Client: Which surface of Crh, the HPr-like protein from Bacillaceae, does this nanobody cover? These are the sequences, with residues counted straight along each chain rather than by an antibody scheme.
Target sequence: MVEKTVVVGVEPGLQASAAAGFVQKANSFAAEIFLEKNNRRVNAKSIMGLLSLAVASGETVTLIGDGADDQAGIDALTAFLTEPTKV
Starting nanobody sequence: QVQLQESGGGLVQAGGSLRLSCAASGSTFSALAFGWYRQAPGKLRELVAAIGRSGSTHYADSVKGRFTISRDNAKNTVYLQMNSLKAEDTAVYYCNANGFRGDEYVQYWGQGTQVTVSS

Folding the sequences together gives this model.
């Protein structure tokens, strides 16, 4: 099990295409993956969960991974969250 | 809790349009995320469109550009505008709400509304 706290850098946060991209990447890992904000935890592989959590840029979230590839999953999702969306 | 009531389904010719409505009651509407799911006979239920608390949207590839989800927080209602309907859009459409009761993630489902697209 891996736990990591991340400050969200993607603009304007986990919404629209960024949320979809995050969920898609989370689903490429076999480990269970959760995203937590302010003691509210959702399955990181669920678009509805992400949209209900309403994660904005600059907010602090915790990634939780549990499974064979949990470290790789958390590393990839951390990179996703900390890279600003280009335009 | 939250009660969801769908309306607006029916029979429509291919190429036509329908607008589905989902009236929500019993909780703070603006604190919820909503989705429209559909289920055709013999198939798994699939997410069609979603709208977050901030108003951000997500669509399944099969409906992108044809369907529009929206919410009216003043009327506690979520809409699904369905344009350029195809026979493959025939399904029961379900409204889904997601939110938190305290720290607990919770979901609510409507009973569904039938959409039938004739060729």

Consultant: It covers a patch with a greasy centre and a polar, positively charged rim. On the target, I47, M48, L51 and S52 lie on a helix, with L53 at its end. Beside them runs a strand with R40, R41 and V42, and loops add Q15, N38 and N39 at the edges. The nanobody reaches this patch mainly with its three variable loops, CDR1 to CDR3. All the structures and binding outcomes here are computer estimates based on predicted interfaces; none has been measured.

Client: Take R53→I in CDR2 together with Y105→K in CDR3. What happens?

Consultant: This variant is predicted to leave binding about unchanged, so the starting design remains the best design so far. The binder's R53 sits near the target's R40, a like charge, and packs against S52 and A54. I53 removes that charge but keeps only the S52 contact. Y105 packs against the target's V42 and G49, whereas K105 merely grazes R41 and V42. Relief from repulsion at 53 may offset the lost packing at 105, but the pair can't be separated.

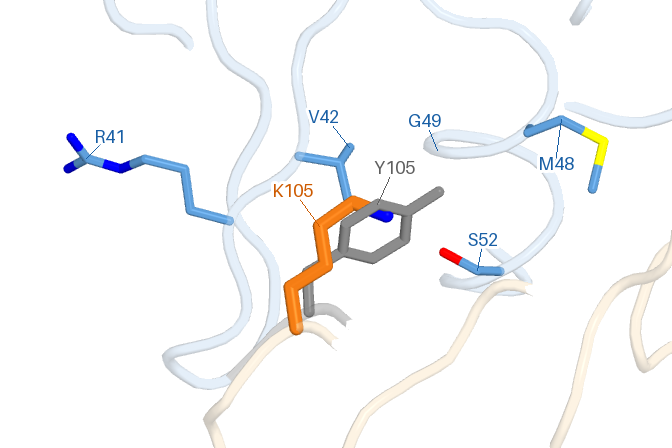
Y105→K near the target's R41, V42, M48, G49 and S52, with the old side chain in gray, the new one in orange and the target's residues in blue. Each close-up shows one of several predicted models, with close polar atoms joined by dashes; the text goes by what most predictions agree on, which may be fewer bonds.

Client: And N98→T, in CDR3?

Consultant: It is predicted to improve binding, and T98 is carried forward in the best design so far. N98 packs on the target's M48. T98 keeps that contact, and its side chain also hydrogen-bonds to the backbone of M48 and to S52, while its own backbone makes another hydrogen bond to S52. Threonine pairs a methyl group with a hydroxyl, which plausibly suits a spot where a greasy residue adjoins a polar one.

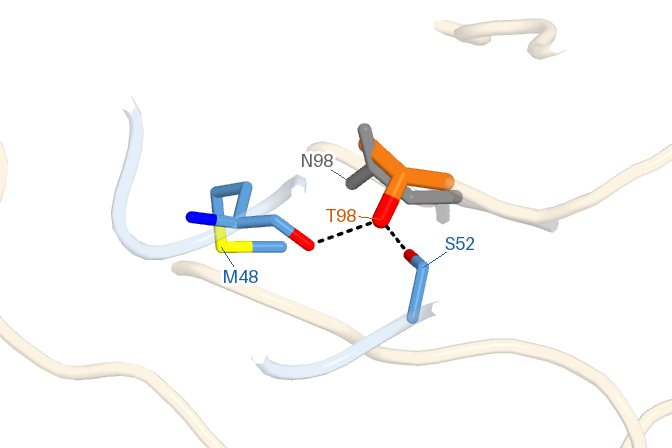
N98→T beside the target's M48 and S52.

Client: Next, A33→V in CDR1 with F100→Y in CDR3.

Consultant: Binding is predicted to be impaired severely, so neither change is kept. V33 actually touches more of the target than A33 does, adding M48 and S52 to L51. Y100 still packs on R40, S52 and L53 but loses V42, and the hydrogen bonds of T98 disappear. The binder's D103 gains a salt bridge with R40, which evidently doesn't rescue the prediction. A likely factor is the tyrosine hydroxyl, a polar group brought to a greasy site, though this variant alone can't say which change does the harm.

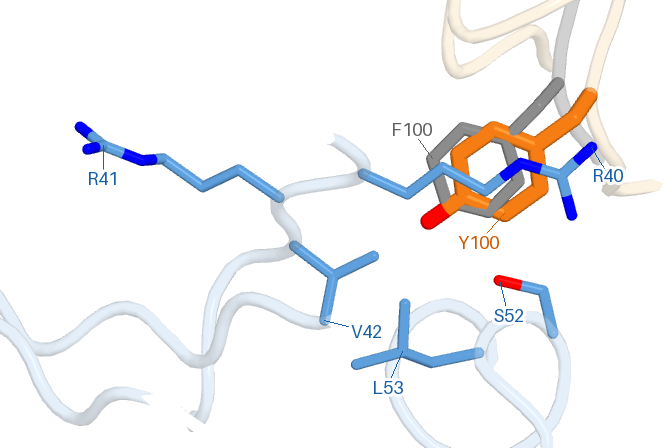
F100→Y near the target's R40, R41, V42, S52 and L53.

Client: What about R53→L and T57→S, both in CDR2?

Consultant: Together they are predicted to improve binding, and both join the best design so far. The contacts hardly explain it: R53 and L53 alike only graze the target's L51, S52 and A54, and residue 57 stays at the fringe of A16 either way. One plausible reason is that leucine takes a positive charge away from a region containing the target's R40. The share owed to T57→S is unknown.

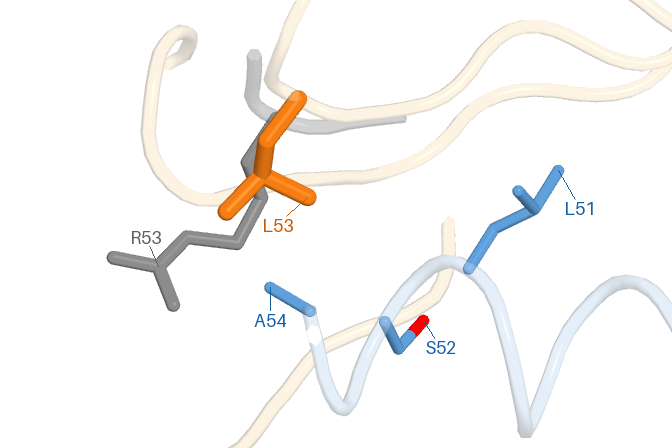
R53→L near the target's L51, S52 and A54.

Client: A33→R, on its own?

Consultant: This single change is predicted to impair binding severely, and A33 stays. Alanine packs closely on the target's L51. With R33 the model no longer settles on a dependable placement of the nanobody, so there are no new contacts to interpret. A long, charged side chain is probably too bulky and too polar for a place where a methyl group meets a leucine.

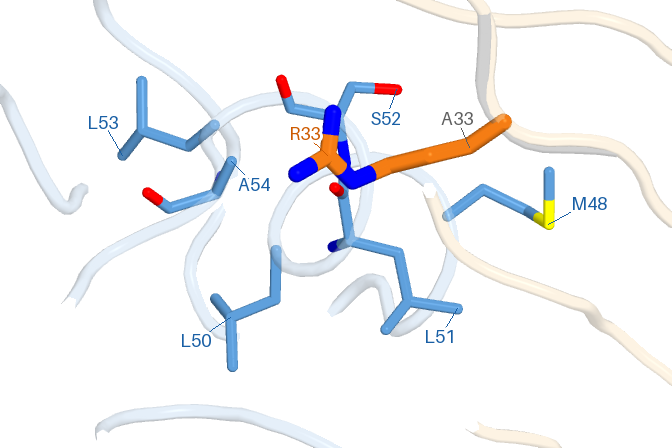
A33→R laid onto the earlier design's pose, near the target's M48, L50, L51, S52, L53 and A54.

Client: Now I51→T in CDR2 with T98→E in CDR3.

Consultant: The pair is predicted to weaken binding greatly, so the best design so far is unchanged. I51 only skims the target's L51, while T98 holds M48 and S52 through packing and hydrogen bonds. The variant yields no trustworthy arrangement to compare. Glutamate's negative charge may sit poorly against M48, but I51→T could contribute too.

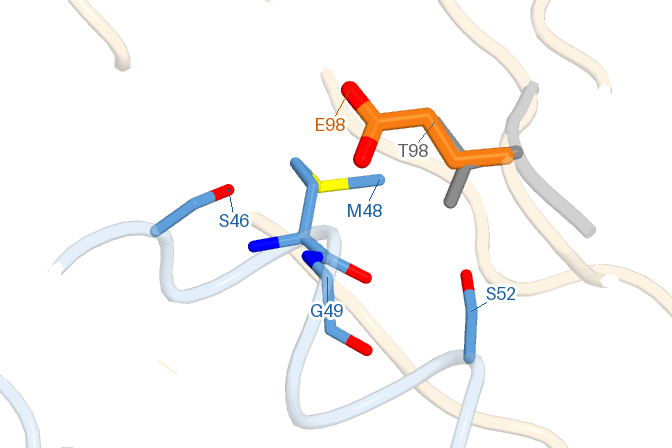
T98→E laid onto the earlier design's pose, near the target's S46, M48, G49 and S52.

Client: And F100→Y without any change at 33?

Consultant: Here too, binding is predicted to be far worse, and F100 is retained. This isolates the change: tyrosine at 100 is enough to spoil the prediction, whatever A33→V does. Y100 again loses the target's V42 while keeping R40, S52 and L53. D103 again gains its salt bridge with R40, and T98 again loses its hydrogen bonds. The added hydroxyl is the only chemical difference, so its polarity is the natural suspect.

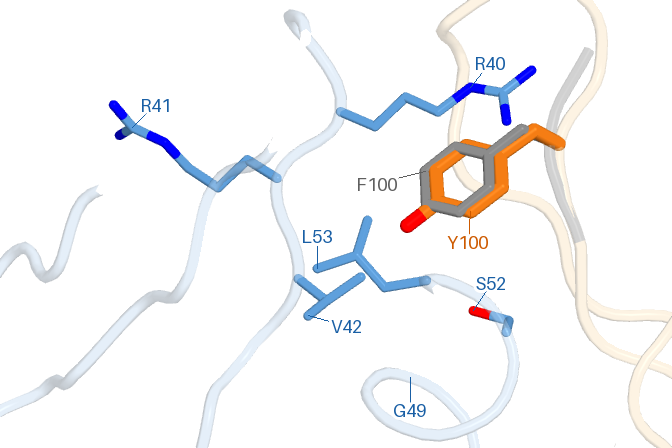
F100→Y, made alone, near the target's R40, R41, V42, G49, S52 and L53.

Client: Try I51→P in CDR2 with Y105→F in CDR3.

Consultant: Predicted binding drops sharply, and both changes are left out. In the best design so far, Y105 packs on the target's V42 and G49, and its side chain hydrogen-bonds to the backbone of G49. Phenylalanine can't make that bond. Proline also restricts the backbone of CDR2, which may matter more, but with no reliable pose the two effects stay tangled.

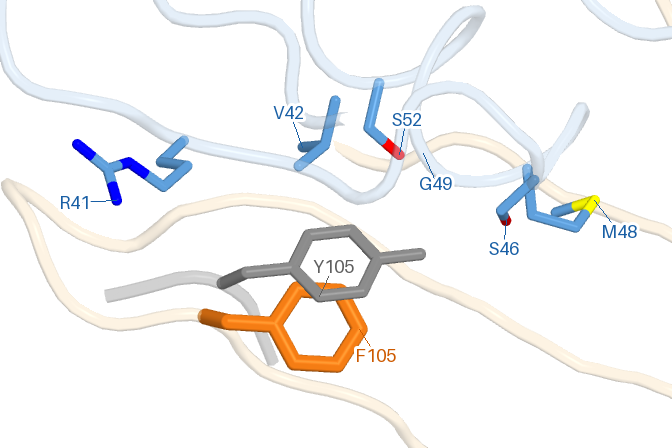
Y105→F laid onto the earlier design's pose, near the target's R41, V42, S46, M48, G49 and S52.

Client: D103→G, in CDR3?

Consultant: It is predicted to impair binding, though less drastically than the changes just discussed, and D103 remains. Aspartate packs on the target's N39; G103 only brushes N39 and R40. Glycine has no side chain to offer, and it also gives up a negative charge near a positive residue, which probably accounts for some of the loss. The hydrogen bonds of T98 vanish as well, despite small packing gains on S52 by A33 and L53.

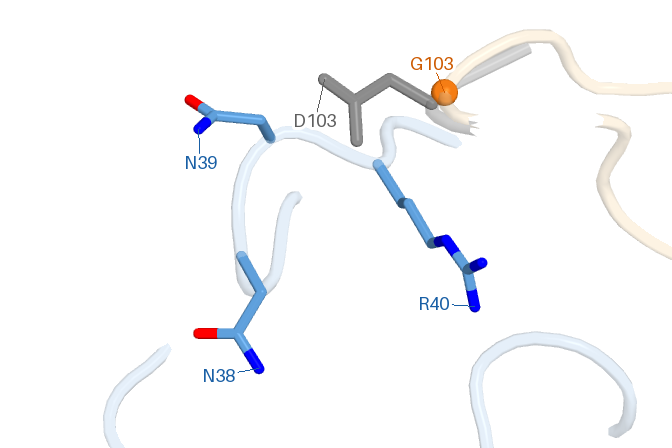
D103→G near the target's N38, N39 and R40.

Client: And D103→E?

Consultant: No real change in binding is predicted, so D103 stays by default. E103 still packs on the target's N39 and adds a hydrogen bond to it. Glutamate has the same charge on a slightly longer arm, which fits the near-equal result; the extra bond brings no predicted gain.

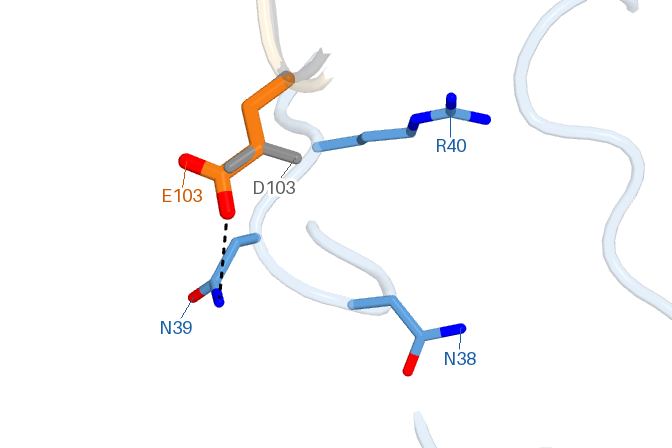
D103→E near the target's N38, N39 and R40.

Client: F100→L, then.

Consultant: That variant is predicted to bind much more weakly, and F100 is kept. Phenylalanine packs on the target's R40, V42, S52 and L53 together. With leucine, the model finds no dependable placement. Leucine is greasy but smaller and not aromatic, so it probably can't fill the same space.

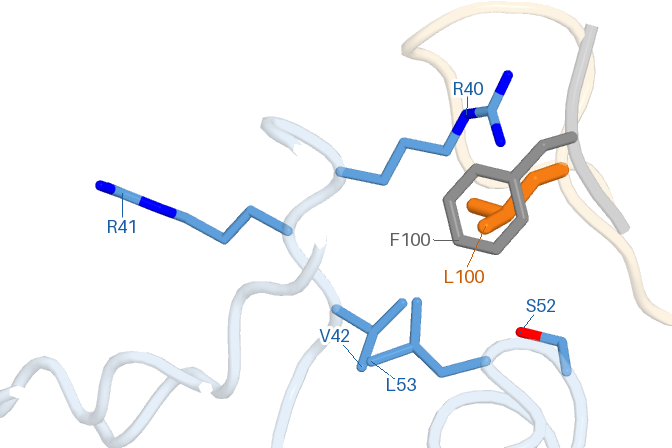
F100→L near the target's R40, R41, V42, S52 and L53.

Client: A33→R with Y105→Q?

Consultant: A severe loss of binding is predicted, and neither change is adopted. A33→R gives the same result alone, so this variant says little about Q105. No reliable pose shows what replaces the packing of A33 on the target's L51, or that of Y105 on V42 and G49. The bulk and charge of arginine remain the simplest explanation.

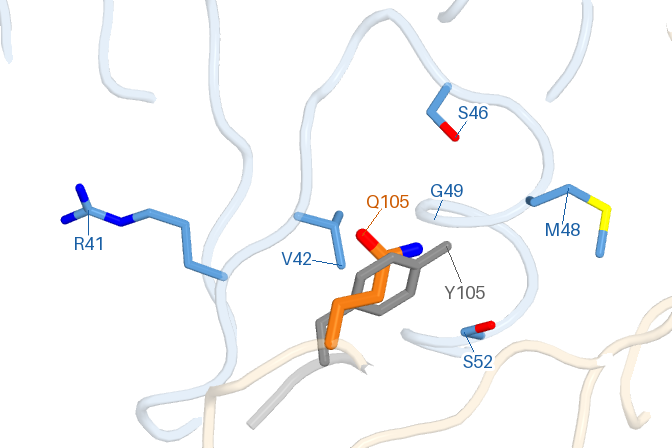
Y105→Q laid onto the earlier design's pose, near the target's R41, V42, S46, M48, G49 and S52.

Client: What of two CDR3 changes, F100→D and D103→L?

Consultant: They are predicted to impair binding severely, so the best design so far stands. F100 covers the target's V42 and L53, and D103 packs on N39. The variant puts a charge at the greasy position and a greasy residue at the polar one, a plausible mismatch at both. There is no trustworthy pose, and the two can't be told apart.

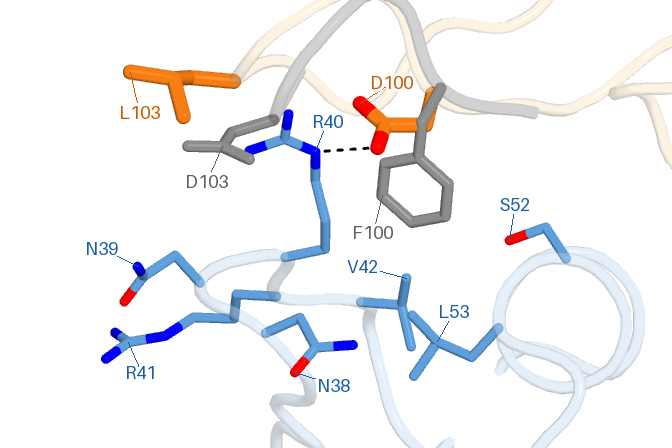
F100→D and D103→L near the target's N38, N39, R40, R41, V42, S52 and L53.

Client: H58→V in CDR2 with T98→Y in CDR3?

Consultant: Predicted binding is far worse, and both are set aside. V58 exchanges packing on the target's A20 for packing on A16 and I47. Y98 touches M48, G49 and S52 but makes none of T98's hydrogen bonds. Tyrosine is much larger than threonine and may crowd this spot, though the pair leaves the blame open.

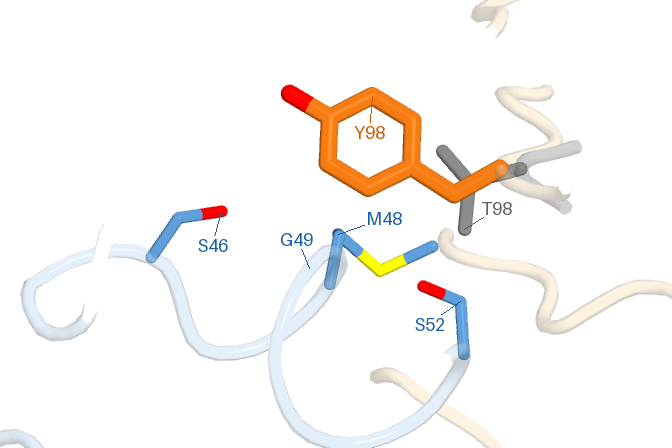
T98→Y near the target's S46, M48, G49 and S52.

Client: H58→Y by itself?

Consultant: Binding is predicted to stay about the same, so H58 is kept. Y58 packs on the target's A20, as histidine does, and adds I47. Meanwhile T98 loses its hydrogen bonds. The gain and the loss may cancel, or neither may count for much.

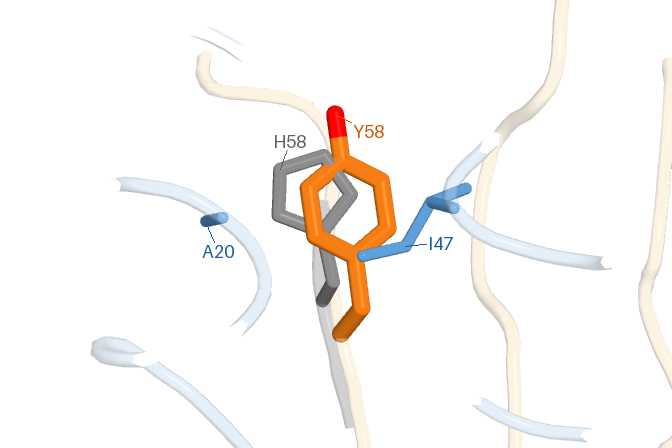
H58→Y near the target's A20 and I47.

Client: H58→V again, now with Y105→N?

Consultant: This pair is predicted to improve binding, and both changes enter the best design so far. V58 packs on the target's A16 and I47, a fitting place for a small greasy side chain. N105 gives up G49, keeps V42 and gains a hydrogen bond to S52. T98's hydrogen bonds are absent here too, so losing them needn't spoil a design. The credit belongs to the pair, since neither change is tested alone.

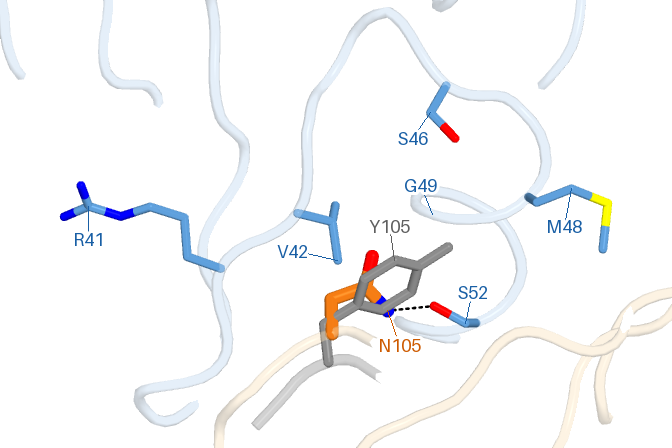
Y105→N near the target's R41, V42, S46, M48, G49 and S52.

Client: On that background, S54→N in CDR2 with F100→Y?

Consultant: Binding is predicted to be impaired, plainly rather than drastically, and neither change is kept. N54 preserves the hydrogen bond that S54 makes to the target's Q15. Y100 keeps R40, V42 and S52, and even gains a hydrogen bond to S52, but loses L53. Giving up greasy contact for a polar one may be a poor trade here, although the part played by S54→N is unknown.

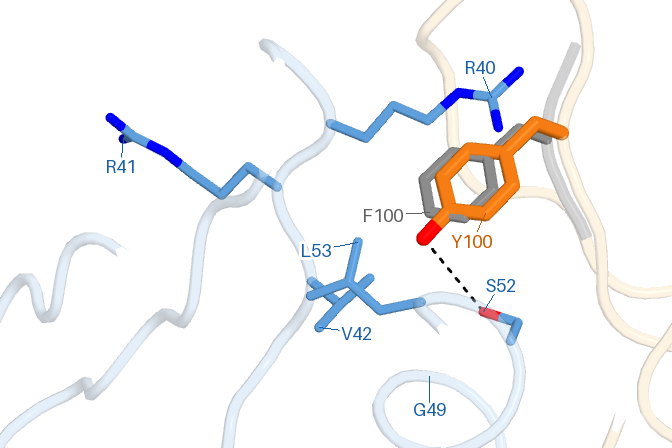
F100→Y near the target's R40, R41, V42, G49, S52 and L53.

Client: Which design is the overall best?

Consultant: The one carrying N98→T, R53→L, T57→S, H58→V and Y105→N. It is predicted to bind far better than the starting design, with a confidently modelled interface.
Final nanobody sequence: QVQLQESGGGLVQAGGSLRLSCAASGSTFSALAFGWYRQAPGKLRELVAAIGLSGSSVYADSVKGRFTISRDNAKNTVYLQMNSLKAEDTAVYYCNATGFRGDENVQYWGQGTQVTVSS

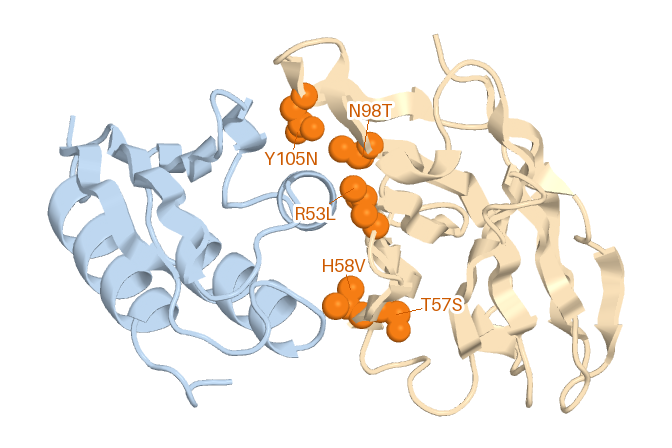
The whole final complex, with the target in pale blue, the binder in pale orange and the side chains that differ from the start as orange spheres.

Client: So what does this target want from a binder?

Consultant: The predictions favor a large, purely greasy aromatic at binder position 100, set against the target's R40, V42, S52 and L53. Phenylalanine serves; tyrosine and leucine each fail alone, and aspartate fails in a pair.

At 33, facing L51, they favor small alanine and speak clearly against arginine. Valine is untested alone. At 98, threonine suits M48 and S52 better than asparagine; glutamate and tyrosine appear only in losing pairs, so the case against them is weaker.

At 103, near N39 and R40, keep an acid: aspartate and glutamate are about equal, and glycine is worse. Around the edge, leucine at 53, valine at 58 and asparagine at 105 look favorable, but each arrives with a partner, and valine at 58 also appears in a losing pair. Serine at 54 is worth keeping for its hydrogen bond to Q15.

Avoid putting charge or extra polarity against the greasy centre, and don't judge a variant by counting bonds. Several gain a hydrogen bond or salt bridge without any predicted benefit.